# Reading a nanobody's interface with an RteC domain

The starting design is a nanobody that lays its third binding loop, CDR3, along a strand of an RteC domain-containing protein from Dysgonomadaceae, while its framework leans against a nearby helix. Every structure and binding effect described here is a computational prediction, not a measurement.

Target sequence, possibly one domain of the protein: MSKAIQMIDCAINFVKAENESNSHNKKNKKYSKYQWTADISNLVELAYAILESDCVNNGDAEIMAFVEFLGEMFNIKIGRCSDFYYKMRTKSGSRTAFLQKLIKALEARMDRDDEKRSN

Starting nanobody: QVQLVESGGGLAKPGGSLRLSCVATGTTVSSYDAGWYRQAPGKDRELVAEITGDGETDYADSVKGRFTISRDDAKNAVYLQMSDLKSEDTAVYYCNIDASEPRGGRIYAYIYWGQGTRVTVSS

Computed backbone of the complex, before any changes:
């Protein structure tokens, strides 16, 4: 019993030390080399769309945590994401304009690449 | 912290006018868009009007031609001129600011709401 308990305690302490080192490194470094430079509402629109597709954590991801994660990846601190979503929902025009822009941009790139190849 | 104070609400007769004001106090923000929302009893809060930092405006269909949003950046103020008031305009009106602030290599994005000013339109 004592040897097995000591081995378990060592493994637990190793994991704790590794987690603390990783947390400390995050605090001491800039969050990302990628900065979001478009409207903040566009990032929120993207985050909601990704989660509604169930492609993250088999659909079990929580929207506030996911928006916070994406903000960190793009050096943005987003306040209450539900406020941004509410304003997006109540727009008089397209409520998904950024997603439609993304589709157009990617398709245009593919079309340009096809045209260069056929020339 | 940014705090928004609305004023100018009250009682009006159908066909009358009111001017709502919203003044932002506290920490200065580098840029913002602003708007007015309203909430009638038992209903969801709905957009009434919004104005961007560049001065572009947008209005709900129900208020087009009757309401005008404006801003005075020198006073940190946003206004809603309400004309030709109707009973269906009765609601609590909320000022709203979408603000972003670059700080320490990050952009902080917040939405601020006022506490509301009541407008009642009755004959």
């Amino acid at each position: 019993m004592s040897k097995a308990i000591q081995m378990i305690d060592c493994a637990i302490n190793f994991v704790k030390a590794e987690n603390e080192s990783n947390s400390h490194n995050k605090k001491n470094k800039k969050y990302s080399k990628y900065q979001w430079t478009a409207d903040i509402s566009n990032l929120v629109e993207l985050a909601y769309a990704i989660l509604e597709s169930d492609c993250v954590n088999n659909g079990d991801a929580e929207i506030m945590a996911f928006v916070e994660f994406l903000g960190e990846m793009f050096n943005i601190k987003i306040g209450r994401c539900s406020d941004f979503y509410y304003k997006m929902r109540t727009k008089s025009g397209s409520r998904t304009a950024f997603l439609q822009k993304l589709i157009k941009a990617l398709e245009a790139r593919m079309d340009r690449d096809d045209e260069k190849r056929s020339n | 912290q940014v705090q928004l104070v609305e004023s100018g609400g009250g009682l009006a007769k159908p066909g009358g006018s009111l001017r709502l004001s919203c003044v932002a106090t506290g920490t200065t923000v580098s840029s913002y868009d602003a708007g007015w929302y309203r909430q009638a009893p038992g209903k969801d809060r709905e957009l009434v009007a919004e104005i961007t930092g560049d001065g572009e405006t947008d209005y709900a269909d129900s208020v087009k031609g009757r309401f005008t949003i404006s801003r005075d950046d020198a006073k940190n103020a946003v206004y809603l001129q309400m004309s030709d008031l109707k009973s269906e305009d009765t609601a609590v009106y909320y000022c709203n600011i979408d603000a972003s602030e670059p700080r320490g290599g990050r952009i902080y994005a917040y939405i601020y709401w006022g506490q509301g000013t009541r407008v009642t339109v009755s004959s």

Numbering runs sequentially along each chain, without an antibody scheme. The nanobody's Ile107 and Ala109 form backbone hydrogen bonds with target Asn75, Lys77 and Gly79. Its Tyr37, Asn96, Asp98 and Ile111 gather around Lys87 on the target helix, and its Asp58, in CDR2, hydrogen-bonds to Ser92 in a target loop.

Each round makes substitutions in the current lead, the best design so far, and is judged against it. Residues belong to the nanobody unless marked as the target's.

## CDR3 and its surroundings

Round 1. What does E50N+P102R do, given that neither Glu50 in CDR2 nor Pro102 in CDR3 keeps steady contact with the target?

Result: The pair ranks better and becomes the current lead. Asn50 grazes target Lys87, and Arg102 grazes target Gln35. Such faint contacts do not explain the gain, and neither substitution can take sole credit.

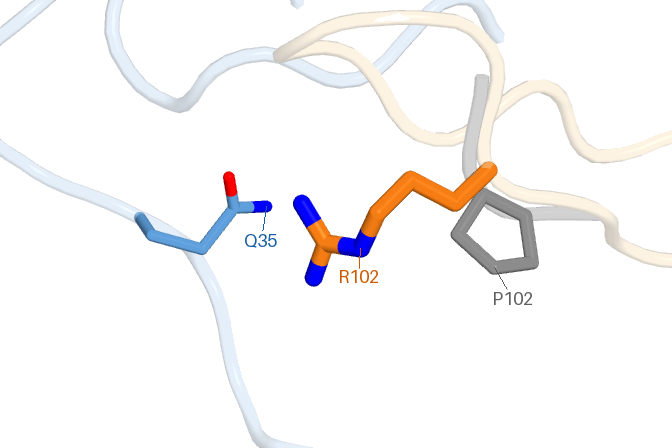
P102R beside target Gln35, with the old side chain in gray, the new one in orange and the target in blue. Here and below, any dashes link polar atoms that lie close in one sampled model; the discussion ignores those that don't recur across predictions.

Round 2. Ile107 pairs its backbone with target Asn75 and Lys77, while Tyr110 rests against target Gly79. How does I107D+Y110D fare?

Result: It ranks far worse, with no reliable bound arrangement predicted. Aspartate is a poor strand former and costly to shield from water, so the pair may disrupt the backbone pairing.

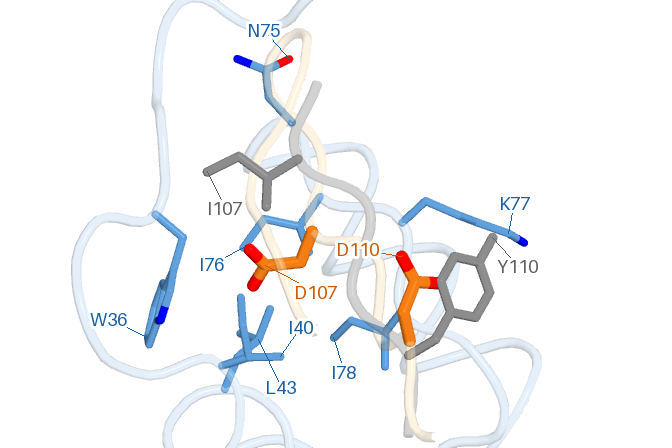
I107D+Y110D laid onto the earlier design's pose, near target Trp36, Ile40, Asn75 and Lys77.

Round 3. What if the same residues, lying along target Asn75, Lys77 and Gly79, receive hydrophobic replacements in I107M+Y110L?

Result: This variant also ranks far worse and cannot be placed on the target with confidence. Hydrophobicity alone seems insufficient. Isoleucine branches close to the backbone, which favors an extended strand, and losing that shape may matter, although the two substitutions are not separated.

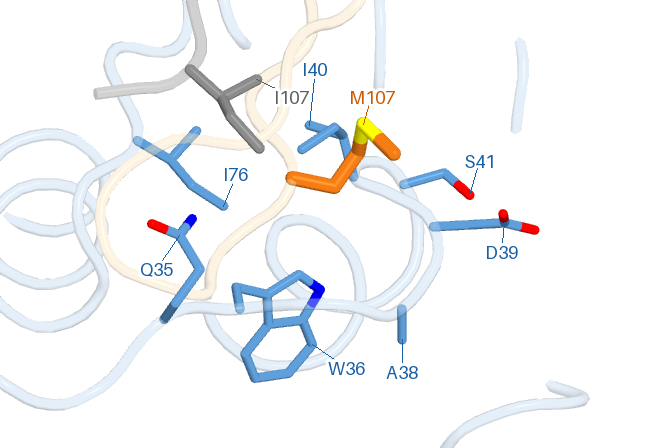
I107M overlaid on the earlier design's pose, with target Gln35, Trp36, Ile40 and Ile76.

Round 4. Arg102 only brushes target Gln35, and Tyr110 covers target Gly79. What comes of R102W+Y110A?

Result: The design ranks worse. Trp102 makes marginal contact with target Asn13, as Ala110 does with target Gly79 and Phe84. Tyr108 now meets target Gly79, but Tyr37 leaves target Lys87 and Ile107 loses its backbone bond to target Asn75. A loosened strand pairing is a plausible cause.

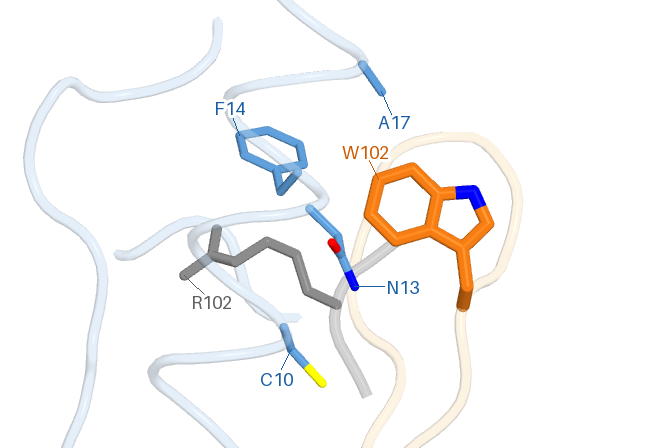
R102W near target Cys10, Asn13, Phe14 and Ala17, with the old binder laid onto the new pose.

Round 5. Asp98 forms a salt bridge with target Lys87. What happens when D98E lengthens the side chain by one carbon?

Result: D98E ranks better and joins the current lead. Glu98 gives up the salt bridge and lies against target Phe84. Meanwhile Asn50 gains a hydrogen bond to target Lys87, and Arg106 reaches target Tyr31. The longer side chain probably offers the aromatic ring more surface, while the lysine finds another polar partner.

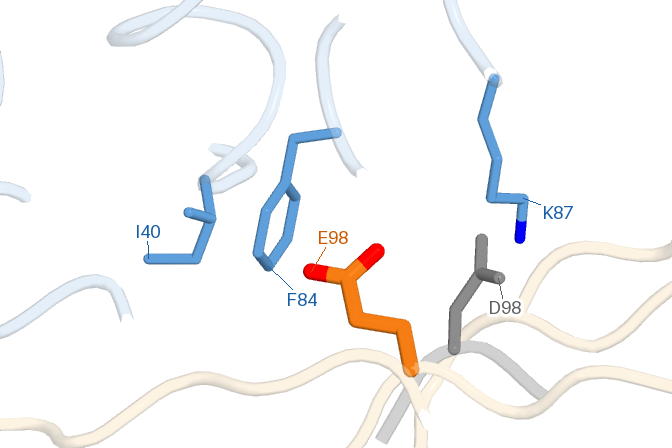
D98E among target Ile40, Phe84 and Lys87.

## Along the target strand and helix

Round 6. Gly105 sits at the fringe of target Tyr31, Gln35 and Asn75. How does the loop respond to G105P?

Result: The variant ranks far worse, and its placement is uncertain. Glycine can adopt backbone angles that proline's ring forbids, and CDR3 may need that freedom to turn toward the target strand.

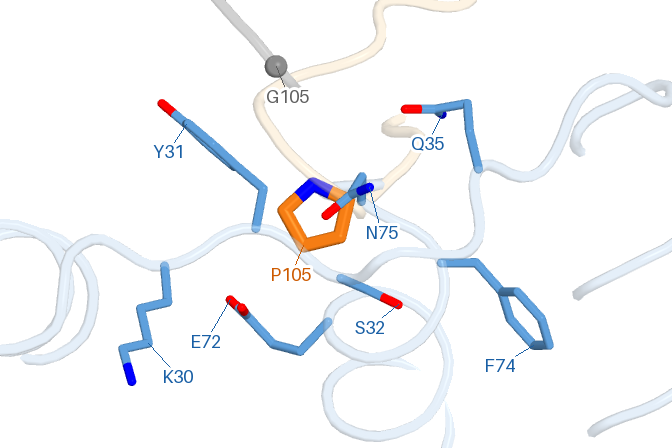
G105P laid onto the earlier design's pose, near target Tyr31, Gln35, Glu72 and Asn75.

Round 7. Ala109 touches target Ile40 and shares backbone hydrogen bonds with target Lys77 and Gly79. What does A109F change?

Result: Phenylalanine ranks far worse. It keeps those interactions and adds packing against target Ile76 and Phe84, so the contacts alone do not explain the drop. One possibility is that the ring crowds a space suited to a methyl group.

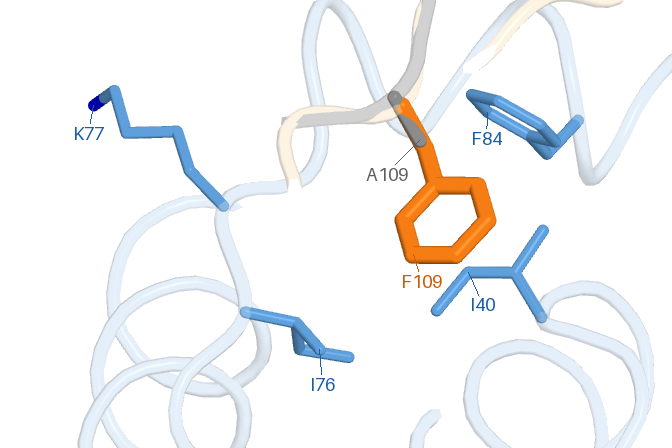
A109F with target Ile40, Ile76, Lys77 and Phe84.

Round 8. Ile111 nestles against Asp83, Phe84 and Lys87 on the target helix. Where does its isomer, introduced by I111L, land?

Result: It ranks far worse, though Leu111 touches the same residues. Asn96 loses both its hydrogen bond and its packing with target Lys87, and Arg106 leaves target Tyr31. Moving the side chain's branch point appears to disturb the fit of other residues.

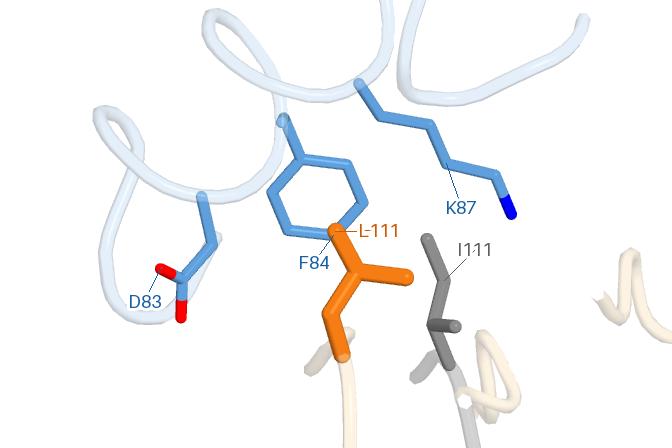
I111L against target Asp83, Phe84 and Lys87.

## CDR2 and CDR3 across the site

Round 9. Asp58 hydrogen-bonds to both the backbone and the side chain of target Ser92. What is the effect of D58L?

Result: The design ranks far worse. Leu58 has no lasting contact, Tyr37 loses its hold on target Thr90, and Leu47 parts from target Lys91, although Glu98 gains a salt bridge to target Lys87. Leucine's side chain cannot hydrogen-bond, which likely frees this end of the interface.

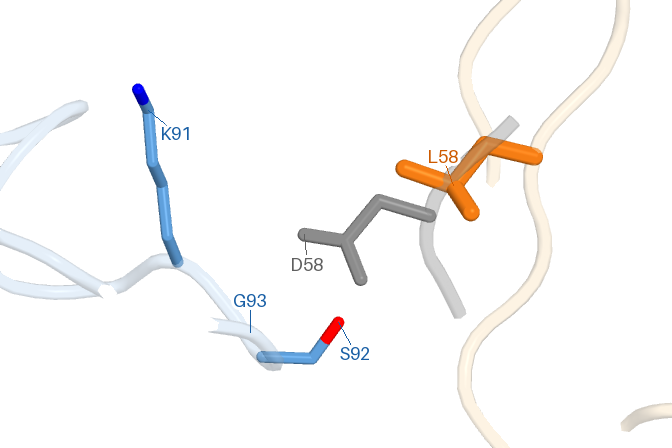
D58L beside target Lys91, Ser92 and Gly93.

Round 10. Ile107 pairs with target Asn75 and Lys77, and Ile111 meets target Asp83, Phe84 and Lys87. What about I107L+I111Q?

Result: No trustworthy pose emerges, and the pair ranks far worse. Both positions lose isoleucine's branching, and glutamine brings a polar group to a packing site. Either change could be responsible.

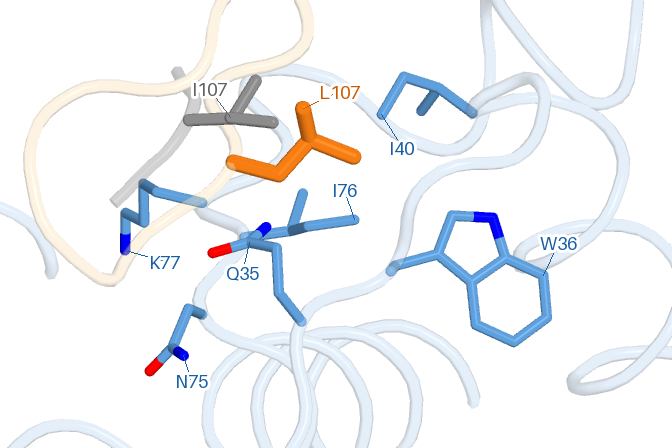
I107L overlaid on the earlier design's pose, with target Trp36, Ile40, Asn75 and Lys77.

Round 11. How does D58R fare, reversing the charge of the aspartate that bonds to target Ser92?

Result: Like leucine, arginine ranks far worse and finds no steady partner. Tyr37 loses contact with target Tyr86 and Thr90, while Glu98 again bridges to target Lys87. A long, positive side chain apparently cannot stand in for a short hydrogen-bond acceptor.

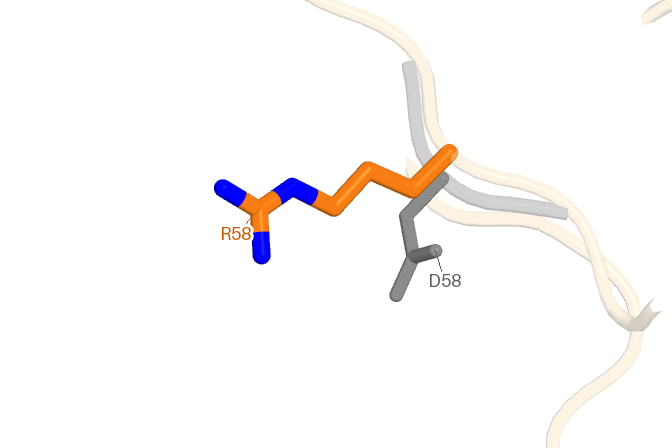
D58R with the old binder laid onto the new pose and no target residue near enough to draw.

Round 12. Asn96 hydrogen-bonds to target Lys87 and lies against it. Arg106 spans target Tyr31, Asn75, Ile76 and Lys77, with a salt bridge to target Glu72. What follows from N96W+R106G?

Result: Together they rank far worse. Trp96 still touches target Lys87, but neither it nor Asn50 hydrogen-bonds there, and Gly106 only skims target Asn75. New salt bridges from Asp33 and Glu98 to that lysine, and Ile107 packing against target Ile76, do not compensate. The cost may lie in the lost hydrogen bonds, the missing arginine side chain, or both.

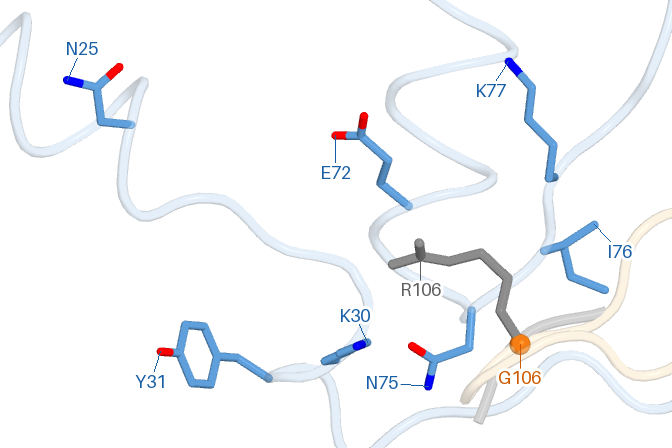
R106G with target Tyr31, Glu72, Asn75, Ile76 and Lys77.

Round 13. D58N swaps the carboxylate that bonds to target Ser92 for a neutral amide of similar size. How does it compare?

Result: Even asparagine ranks far worse. Asn58 holds no stable contact, and Tyr37, Leu47 and Asn50 lose interactions with target Thr90, Lys91 and Lys87, respectively. Glu98 again bridges to target Lys87. With shape nearly preserved, the charged carboxylate looks like the feature that secures the target loop.

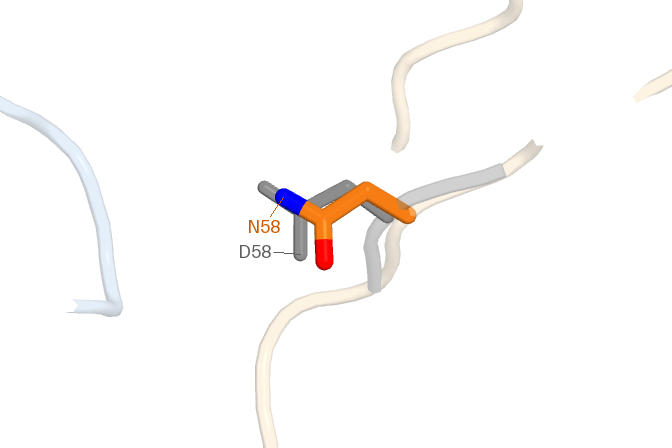
D58N with the old binder laid onto the new pose and no target residue within drawing range.

Round 14. Asn50 hydrogen-bonds to target Lys87, while Ala109 touches target Ile40 and pairs with target Lys77 and Gly79. What does N50D+A109W bring?

Result: The combination ranks far worse. Despite its complementary charge, Asp50 does not engage target Lys87, and Leu47 slips off target Lys91. Trp109 keeps the backbone bonds and contacts target Ile40 and Ile76. A109F suggests that bulk is a problem here, though N50D may contribute.

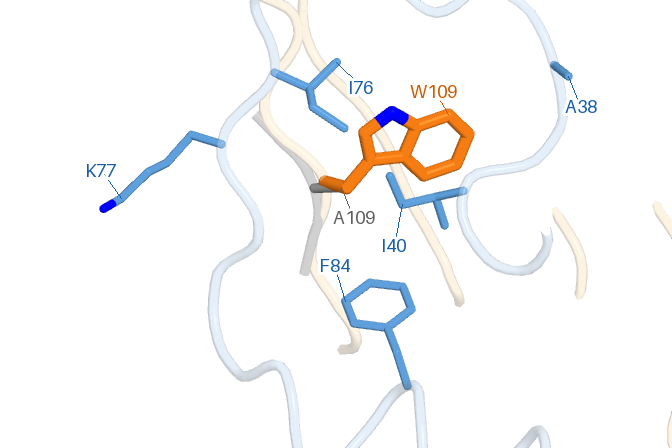
A109W among target Ala38, Ile40, Ile76, Lys77 and Phe84.

## Side chains flanking the strand pairing

Round 15. Tyr110 rests on target Gly79. What happens with Y110R alone?

Result: Arginine ranks better and is carried into the current lead. Arg110 still rests on target Gly79, while Arg106 loses contact with target Tyr31. These contacts leave the gain unexplained, but they suggest that position 110 does not need an aromatic ring.

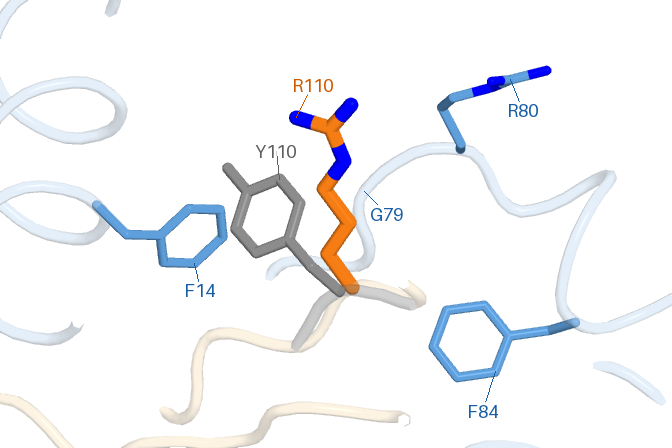
Y110R near target Phe14, Gly79, Arg80 and Phe84, with the old binder laid onto the new pose.

Round 16. Arg106 now lies along target Asn75, Ile76 and Lys77. How does R106L do?

Result: It ranks about the same, so the current lead keeps arginine. Leu106 retains only the contact with target Asn75. Leu47 reaches target Ser92, and Asp33 gains a salt bridge to target Lys87 but approaches the like-charged target Asp39. Gains and losses may roughly cancel.

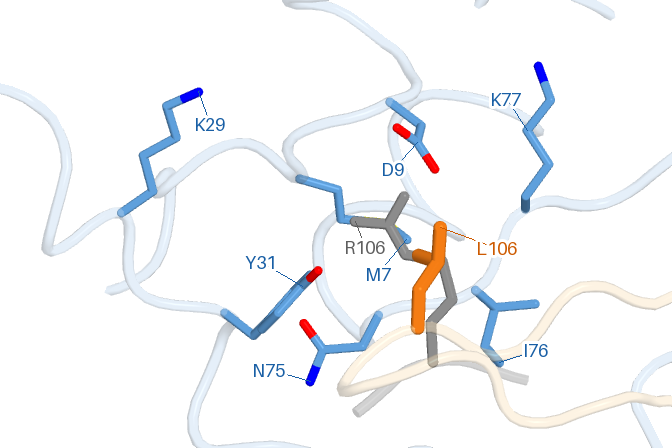
R106L with target Tyr31, Asn75, Ile76 and Lys77.

## The interface as a whole

The best design carries E50N+D98E+P102R+Y110R. It ranks far better than the start, and its interface is predicted with moderate confidence.

Final nanobody: QVQLVESGGGLAKPGGSLRLSCVATGTTVSSYDAGWYRQAPGKDRELVANITGDGETDYADSVKGRFTISRDDAKNAVYLQMSDLKSEDTAVYYCNIEASERRGGRIYARIYWGQGTRVTVSS

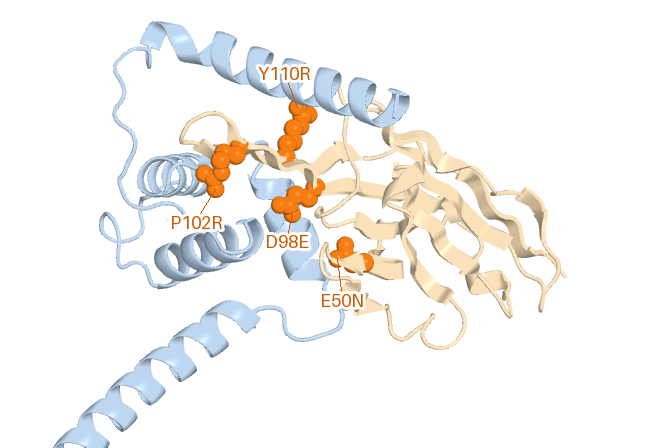
The final complex, with the target in pale blue, the nanobody in pale orange and the side chains changed from the start as orange spheres.

Against this target, the predictions favor an extended CDR3 whose backbone pairs with target Asn75, Lys77 and Gly79. That means a flexible Gly105 leading in, a small Ala109 facing target Ile40, and probably a branched Ile107, although it is only ever replaced alongside another residue. Position 110 does well with arginine, and position 106 accepts either arginine or leucine.

On the target helix, they favor Ile111 and Glu98 against target Phe84, with Asn50 and Asn96 offering hydrogen bonds to target Lys87, though neither asparagine is tested alone. Framework residues Tyr37, Arg45, Leu47 and Trp113 support this face and are never varied. At target Ser92, the preference is for the short, negative Asp58 over leucine, arginine or even asparagine.

For predicted binding, the changes to avoid are proline at 105, large aromatics at 109, leucine at 111 and loss of the carboxylate at 58. Extra packing or a new salt bridge to target Lys87 is no guarantee of improvement: the predictions favor keeping the strand, helix and loop contacts intact together.